# Designing a minibinder against a Mor family protein

The target is a Mor transcription activator family protein from Methyloversatilis, possibly a single domain of it. The binder is a helical miniprotein of 70 residues.

Target sequence: MKLPDRYPELLAVLVVDIQERLLQPGSPLVGIDQDEVCRAAFLLAERTRTVLGGLRPGMLRKVPASELASAEPETYGRLGRAIDDVFRPWVDSEFARQALAWQVFESIRTVFRGGFRIPCGRSLHGERDDEMFAAFKGDYKAVAAEFGMSDERARQIINARIAAERSARQSTLFE

Starting binder: MKKDKFEYYIKKAEELSKDDEELSELVEEVKKSEDKESTLKKYLSKVFQTNSKISKEILKALEEYERKNR

Folding the sequences together gives this model.
Amino acid sequence: MKLPDRYPELLAVLVVDIQERLLQPGSPLVGIDQDEVCRAAFLLAERTRTVLGGLRPGMLRKVPASELASAEPETYGRLGRAIDDVFRPWVDSEFARQALAWQVFESIRTVFRGGFRIPCGRSLHGERDDEMFAAFKGDYKAVAAEFGMSDERARQIINARIAAERSARQSTLFE
Amino acid sequence: MKKDKFEYYIKKAEELSKDDEELSELVEEVKKSEDKESTLKKYLSKVFQTNSKISKEILKALEEYERKNR
Repeated sequence: MKLPDRYPELLAVLVVDIQERLLQPGSPLVGIDQDEVCRAAFLLAERTRTVLGGLRPGMLRKVPASELASAEPETYGRLGRAIDDVFRPWVDSEFARQALAWQVFESIRTVFRGGFRIPCGRSLHGERDDEMFAAFKGDYKAVAAEFGMSDERARQIINARIAAERSARQSTLFE
Repeated sequence: MKKDKFEYYIKKAEELSKDDEELSELVEEVKKSEDKESTLKKYLSKVFQTNSKISKEILKALEEYERKNR
């Protein structure tokens, strides 16, 4: 499956990680068309962005698996329900869908470990971020000044791109 | 509380996992846990990643139970 042009790098890593989990031989989705499972993984990453955009799930207090089923409507409960809806056409068991949702939460926490924010909405800054990373020579202040933002924001953008560069090598093998 | 459901699921998980050392340890963790729902989801997640035979059998048990109790 081809991702959209300029898809945020950590979300691309999340899509791949979810795909790998859902395609295991023990998966409840075994026997489903692999292209549809891969599209479901992309949809799950998009649901994650819609519900958790702007949050740092790796820095948030770890959510016990028990809270996934009874979580508050505004945060992990909304995501759990959004995930359940994706699996409902293929998995009849509610409890099995909840275990799959737990896997998706683990993937999110793994990919966004270390305090990275989940991108909000579509990235409108993909070209700027690419140019910032290309211009970066180890001086966050210089890049921040060049692109008109705070030092903290420049650090977040550059460091997220460094992590995504590492993960993107895995994504190109997936194609 | 849906005590009957988890007792049934734990019994099935124990029966199916008895010859797998790692999965049996996870079932014992479920039995000791104060939060059986959460720890059982961890067990299922591991089964779904590693063991297609147990996965098929536990899915049948989950589906049958839920269908009868819908």

The site centers on a target helix presenting F95, A96, Q98, A99, L100, W102 and Q103. Around it lie the target loops Q24–P28, P64–S66 and D92–S93. The binder faces this surface mainly with its third and fourth helices.

Each round makes one substitution in the template, meaning the best design so far. All structures and binding effects here are computed estimates that only experiments could confirm.

## Round 1: S52P

Carrying S52P, the modeled complex appears far less stable than the template. Binder S52, in helix 4, rests against target P25, whereas the proline variant finds no reliable binding position. Proline restricts the backbone and lacks an amide hydrogen, so it may distort the helix here.

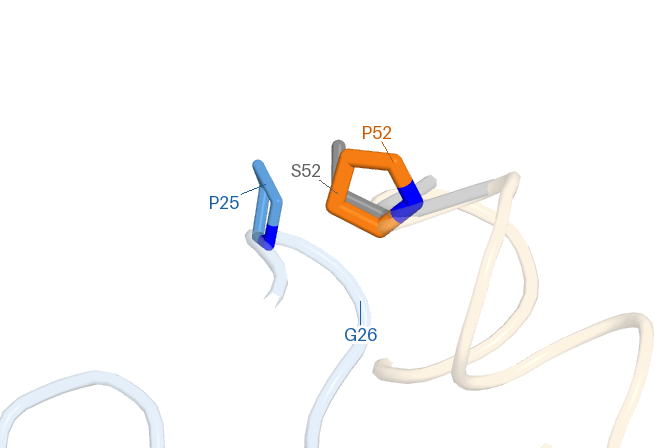
S52P near target P25 and G26, with the variant overlaid on the earlier design's pose (old side chain gray, new one orange, target residues blue). Throughout, dashed lines are the polar contacts of just the one model drawn; the text counts only contacts that most of the models share.

## Round 2: E63D

After E63D, the binder is predicted to hold the target more loosely than the template does. Binder E63, in helix 4, only grazes target D92 and S93. The shorter aspartate puts its negative charge close to D92, and repulsion plausibly outweighs the contacts gained elsewhere.

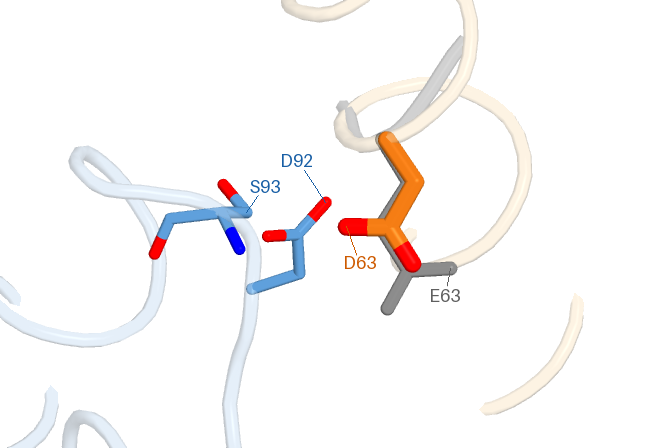
E63D beside target D92 and S93.

## Round 3: K41I

K41I improves predicted affinity and enters the template. In helix 3, the binder's lysine lies against target F95, Q98 and A99 and hydrogen-bonds to Q98. Isoleucine gives up that bond but keeps those neighbors and adds A65, S66 and W102. Binder S38 also gains a hydrogen bond to the target's A65 backbone. A nonpolar side chain seems to suit this largely hydrophobic space between helix and loop.

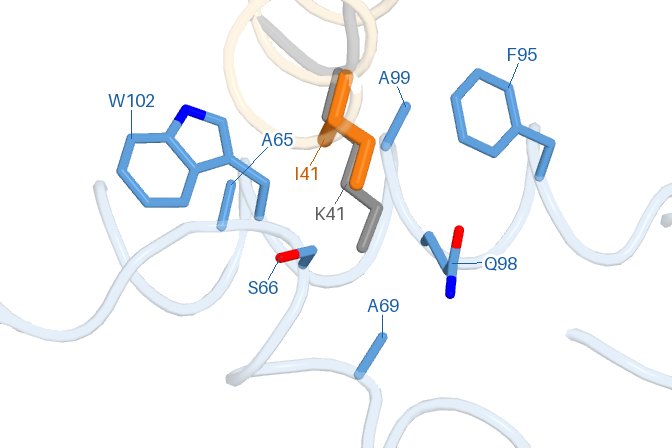
K41I among target A65, S66, A69, F95, Q98, A99 and W102.

## Round 4: E66L

The sequence containing E66L is expected to bind much more loosely. Binder E66, in helix 4, hydrogen-bonds to target S93 and the backbone of E94 and F95. Leucine touches only F95, while binder Y9 and L40 lose contact with that ring. A hydrophobic group may sit poorly at this polar spot and disturb the packing nearby.

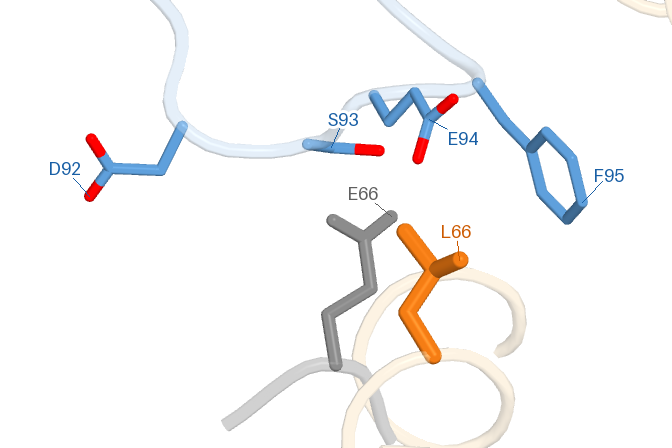
E66L beside target D92, S93, E94 and F95.

## Round 5: I41F

I41F probably makes little difference to predicted binding, so isoleucine stays. Phenylalanine reaches the same target residues except S66, although binder S38 loses its hydrogen bonds to S66. The space evidently accepts a larger hydrophobic group without rewarding it.

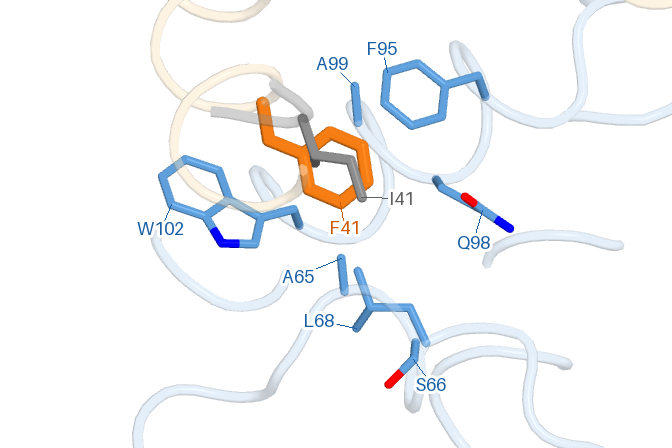
I41F among target A65, S66, L68, F95, Q98, A99 and W102.

## Round 6: M1I

When M1I is modeled, the complex is essentially unaffected, and the template stands. Neither residue makes a lasting target contact from the binder's N-terminal loop in this comparison, which fits the neutral result.

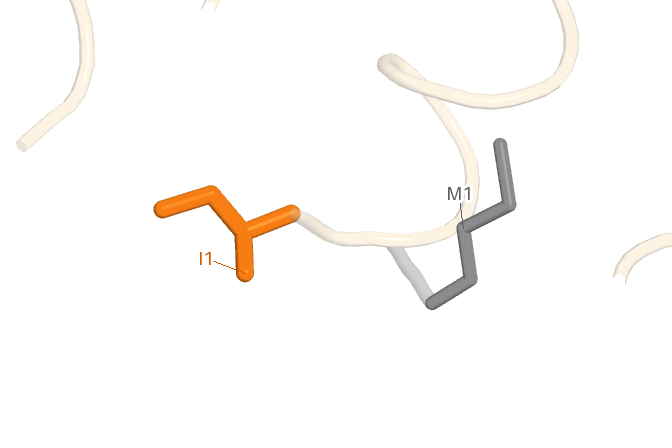
M1I, with the old binder overlaid on the new pose and no target residue close enough to draw.

## Round 7: E66N

With E66N, the modeled complex appears as stable as the template, which keeps its glutamate. Asparagine loses the hydrogen bonds to target S93, E94 and F95 and merely brushes S93. Those bonds alone therefore cannot explain leucine's penalty. A polar group of moderate length may be enough here.

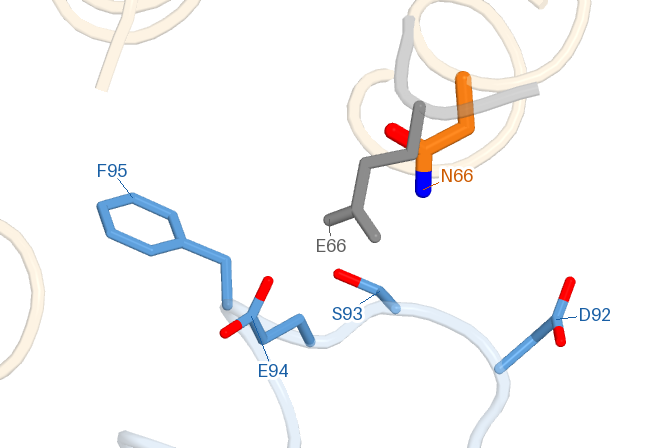
E66N beside target D92, S93, E94 and F95.

## Round 8: L62A

After L62A, the binder is predicted to grip the target more tightly, and this becomes the template. The binder's leucine, in helix 4, contacts target F95 and A96, while alanine just skims the surface near S93. Binder S45 gains contact with target A99 but loses its side-chain hydrogen bond to Q103. The contacts do not explain the improvement, though removing leucine may let the helices settle differently.

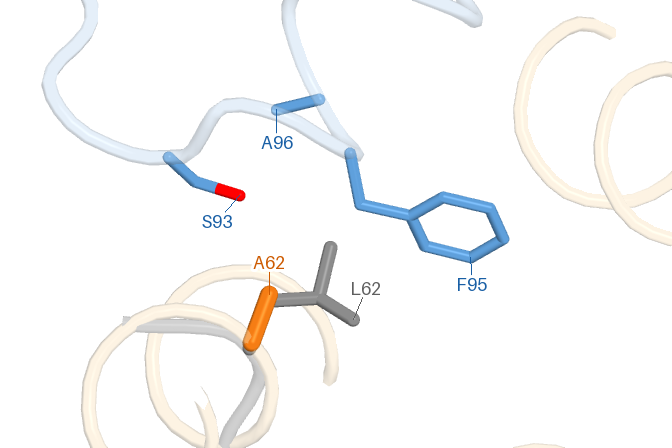
L62A near target S93, F95 and A96.

## Round 9: S55Q

S55Q sharply weakens predicted affinity. Binder S55, in helix 4, sits against target G26 and hydrogen-bonds to its backbone. With glutamine, no dependable arrangement of the complex emerges. Glycine allows a close approach that suits a short serine, and the longer side chain probably lacks room.

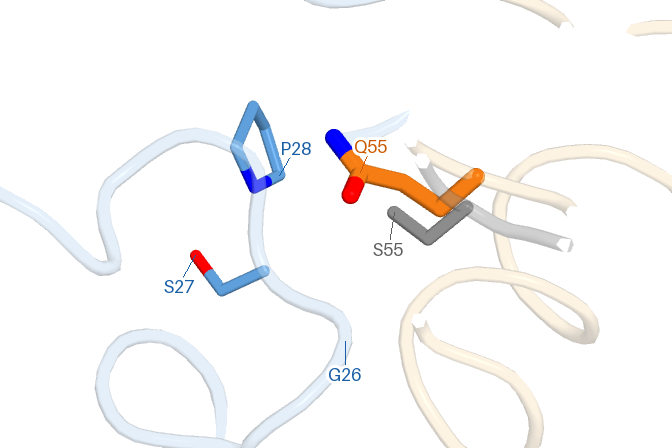
S55Q beside target G26, S27 and P28.

## Round 10: S45A

The sequence containing S45A is expected to bind more tightly and becomes the template. Binder S45, in helix 3, touches target A99 and bonds to Q103 through its own backbone. Alanine keeps that bond and nestles against Q103. Since the serine hydroxyl no longer has a steady target partner, removing it may avoid burying an unsatisfied polar group. Alanine also favors helix formation.

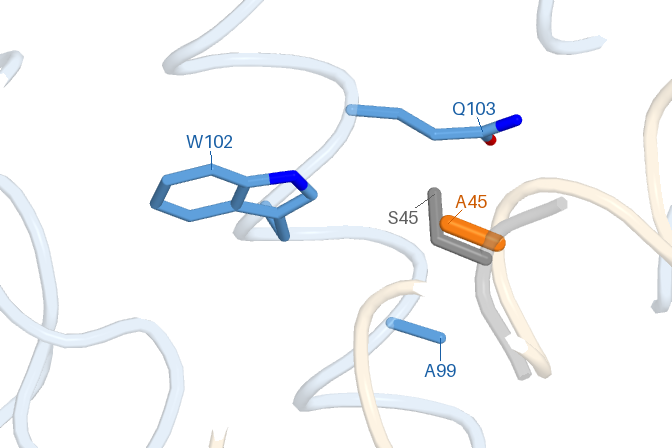
S45A near target A99, W102 and Q103.

## Round 11: E66S

E66S is predicted to impair binding severely. Glutamate bonds to target S93 and the E94–F95 backbone, despite lying near E94's like charge, whereas serine makes no lasting contact. The salt bridges from binder K5 to target E94 and from binder R70 to target D92 also vanish. Serine may be too short to support this edge, although the tolerated asparagine was tried in an earlier template.

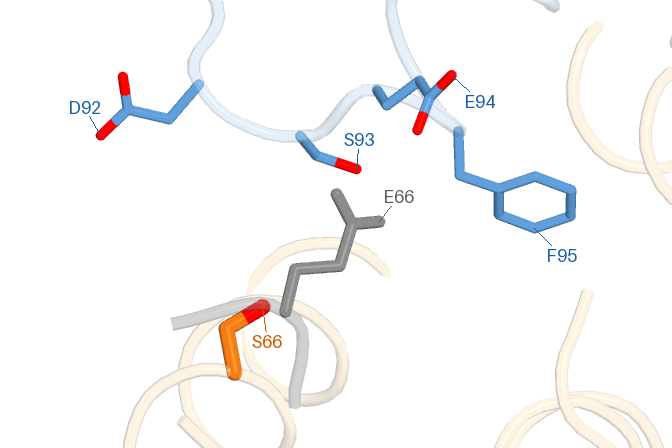
E66S beside target D92, S93, E94 and F95.

## Round 12: D35N

When D35N is modeled, the stability of the complex hardly changes, and the template is retained. From a binder loop, both residues lightly touch target P64 and S66, and asparagine also grazes E67. The charge seems unimportant at this margin. Binder S38 loses its hydrogen bonds to target S66 without evident cost.

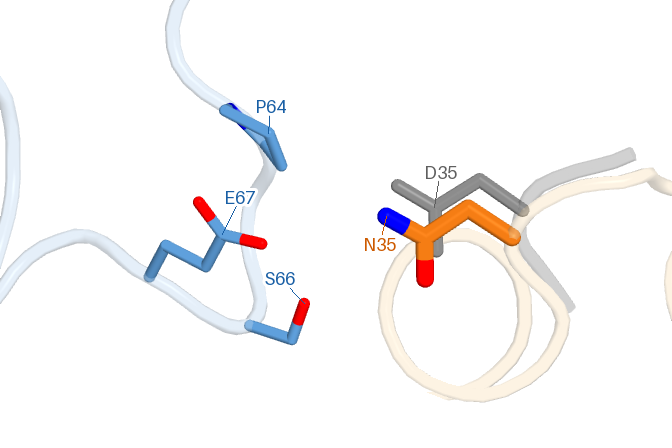
D35N near target P64, S66 and E67.

## Round 13: A62I

Carrying A62I, the modeled complex appears about as stable as the template, so alanine stays. Isoleucine makes fuller contact with target F95, but the binder loses the K5 salt bridge and the E66 backbone contact with target E94. These effects may cancel. Leucine's disadvantage at position 62 is thus unlikely to be size alone.

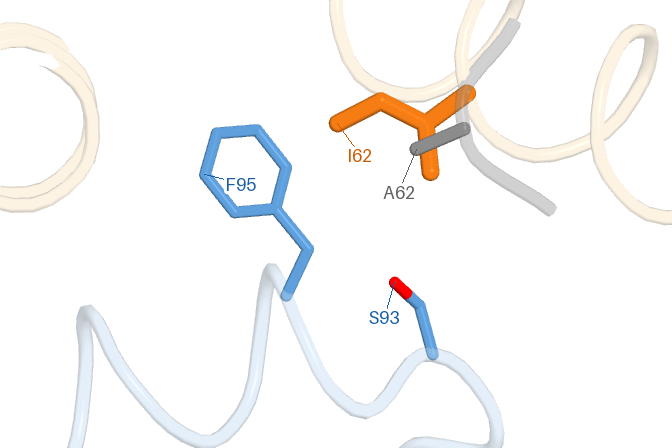
A62I near target S93 and F95.

## Round 14: S38I

After S38I, the binder is predicted to hold on far more loosely. Binder S38, in helix 3, hydrogen-bonds to the backbone of target A65 and to S66. Isoleucine touches A65 and W102 but cannot make these bonds, and binder E37 and I41 lose their contacts with the loop. Because losing the S66 bonds was tolerated earlier, added bulk holding the loop away is a likely contributor.

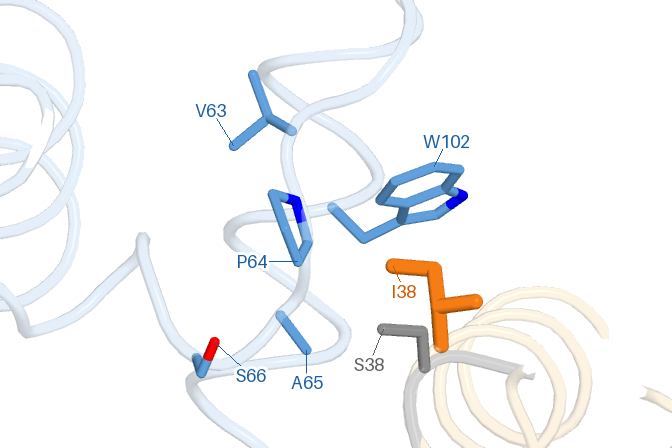
S38I among target V63, P64, A65, S66 and W102.

## Round 15: I41H

I41H weakens predicted affinity and is not kept. Histidine touches target Q98, A99 and W102 but loses isoleucine's contacts with A65, S66 and F95, and binder S38 also loses bonds to the loop. Phenylalanine was tolerated, so the trouble is probably histidine's polarity more than its ring.

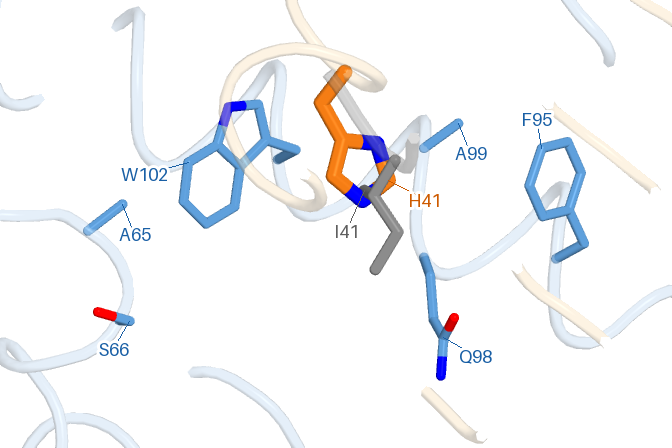
I41H among target A65, S66, F95, Q98, A99 and W102.

## The final design

The best design carries K41I + S45A + L62A. It is predicted to bind far better than the starting binder, with a confidently modeled interface.

Final sequence: MKKDKFEYYIKKAEELSKDDEELSELVEEVKKSEDKESTLIKYLAKVFQTNSKISKEILKAAEEYERKNR

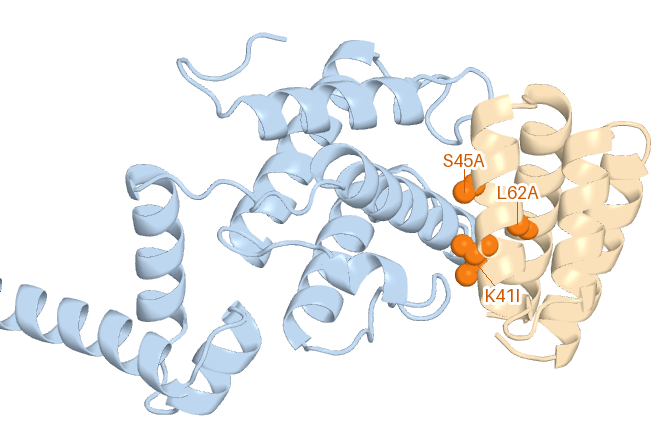
The whole final complex, with the target pale blue, the binder pale orange and the side chains that differ from the start as orange spheres.

## What this target wants from a binder

The predictions favor a hydrophobic center. Binder Y9, L40, I41 and L44 surround target F95, while F48 covers P28, A96, A99 and L100. Of these, only position 41 was varied, and isoleucine or phenylalanine does better there than lysine or histidine. Alanine is favored over serine at 45, facing target Q103, and alanine or isoleucine suits 62.

Where the binder meets the target's loops, the models favor keeping serine at 38, 52 and 55, although only one alternative was tried at each. Avoid bulk at 38 and 55, and proline at 52.

At the acidic edge around target D92 and E94, the predictions favor glutamate or asparagine at binder position 66 over leucine or serine. Binder K5 and R70 supply complementary charges, while aspartate at 63 is best avoided. The conservative substitutions at peripheral positions 1 and 35 offer no predicted gain.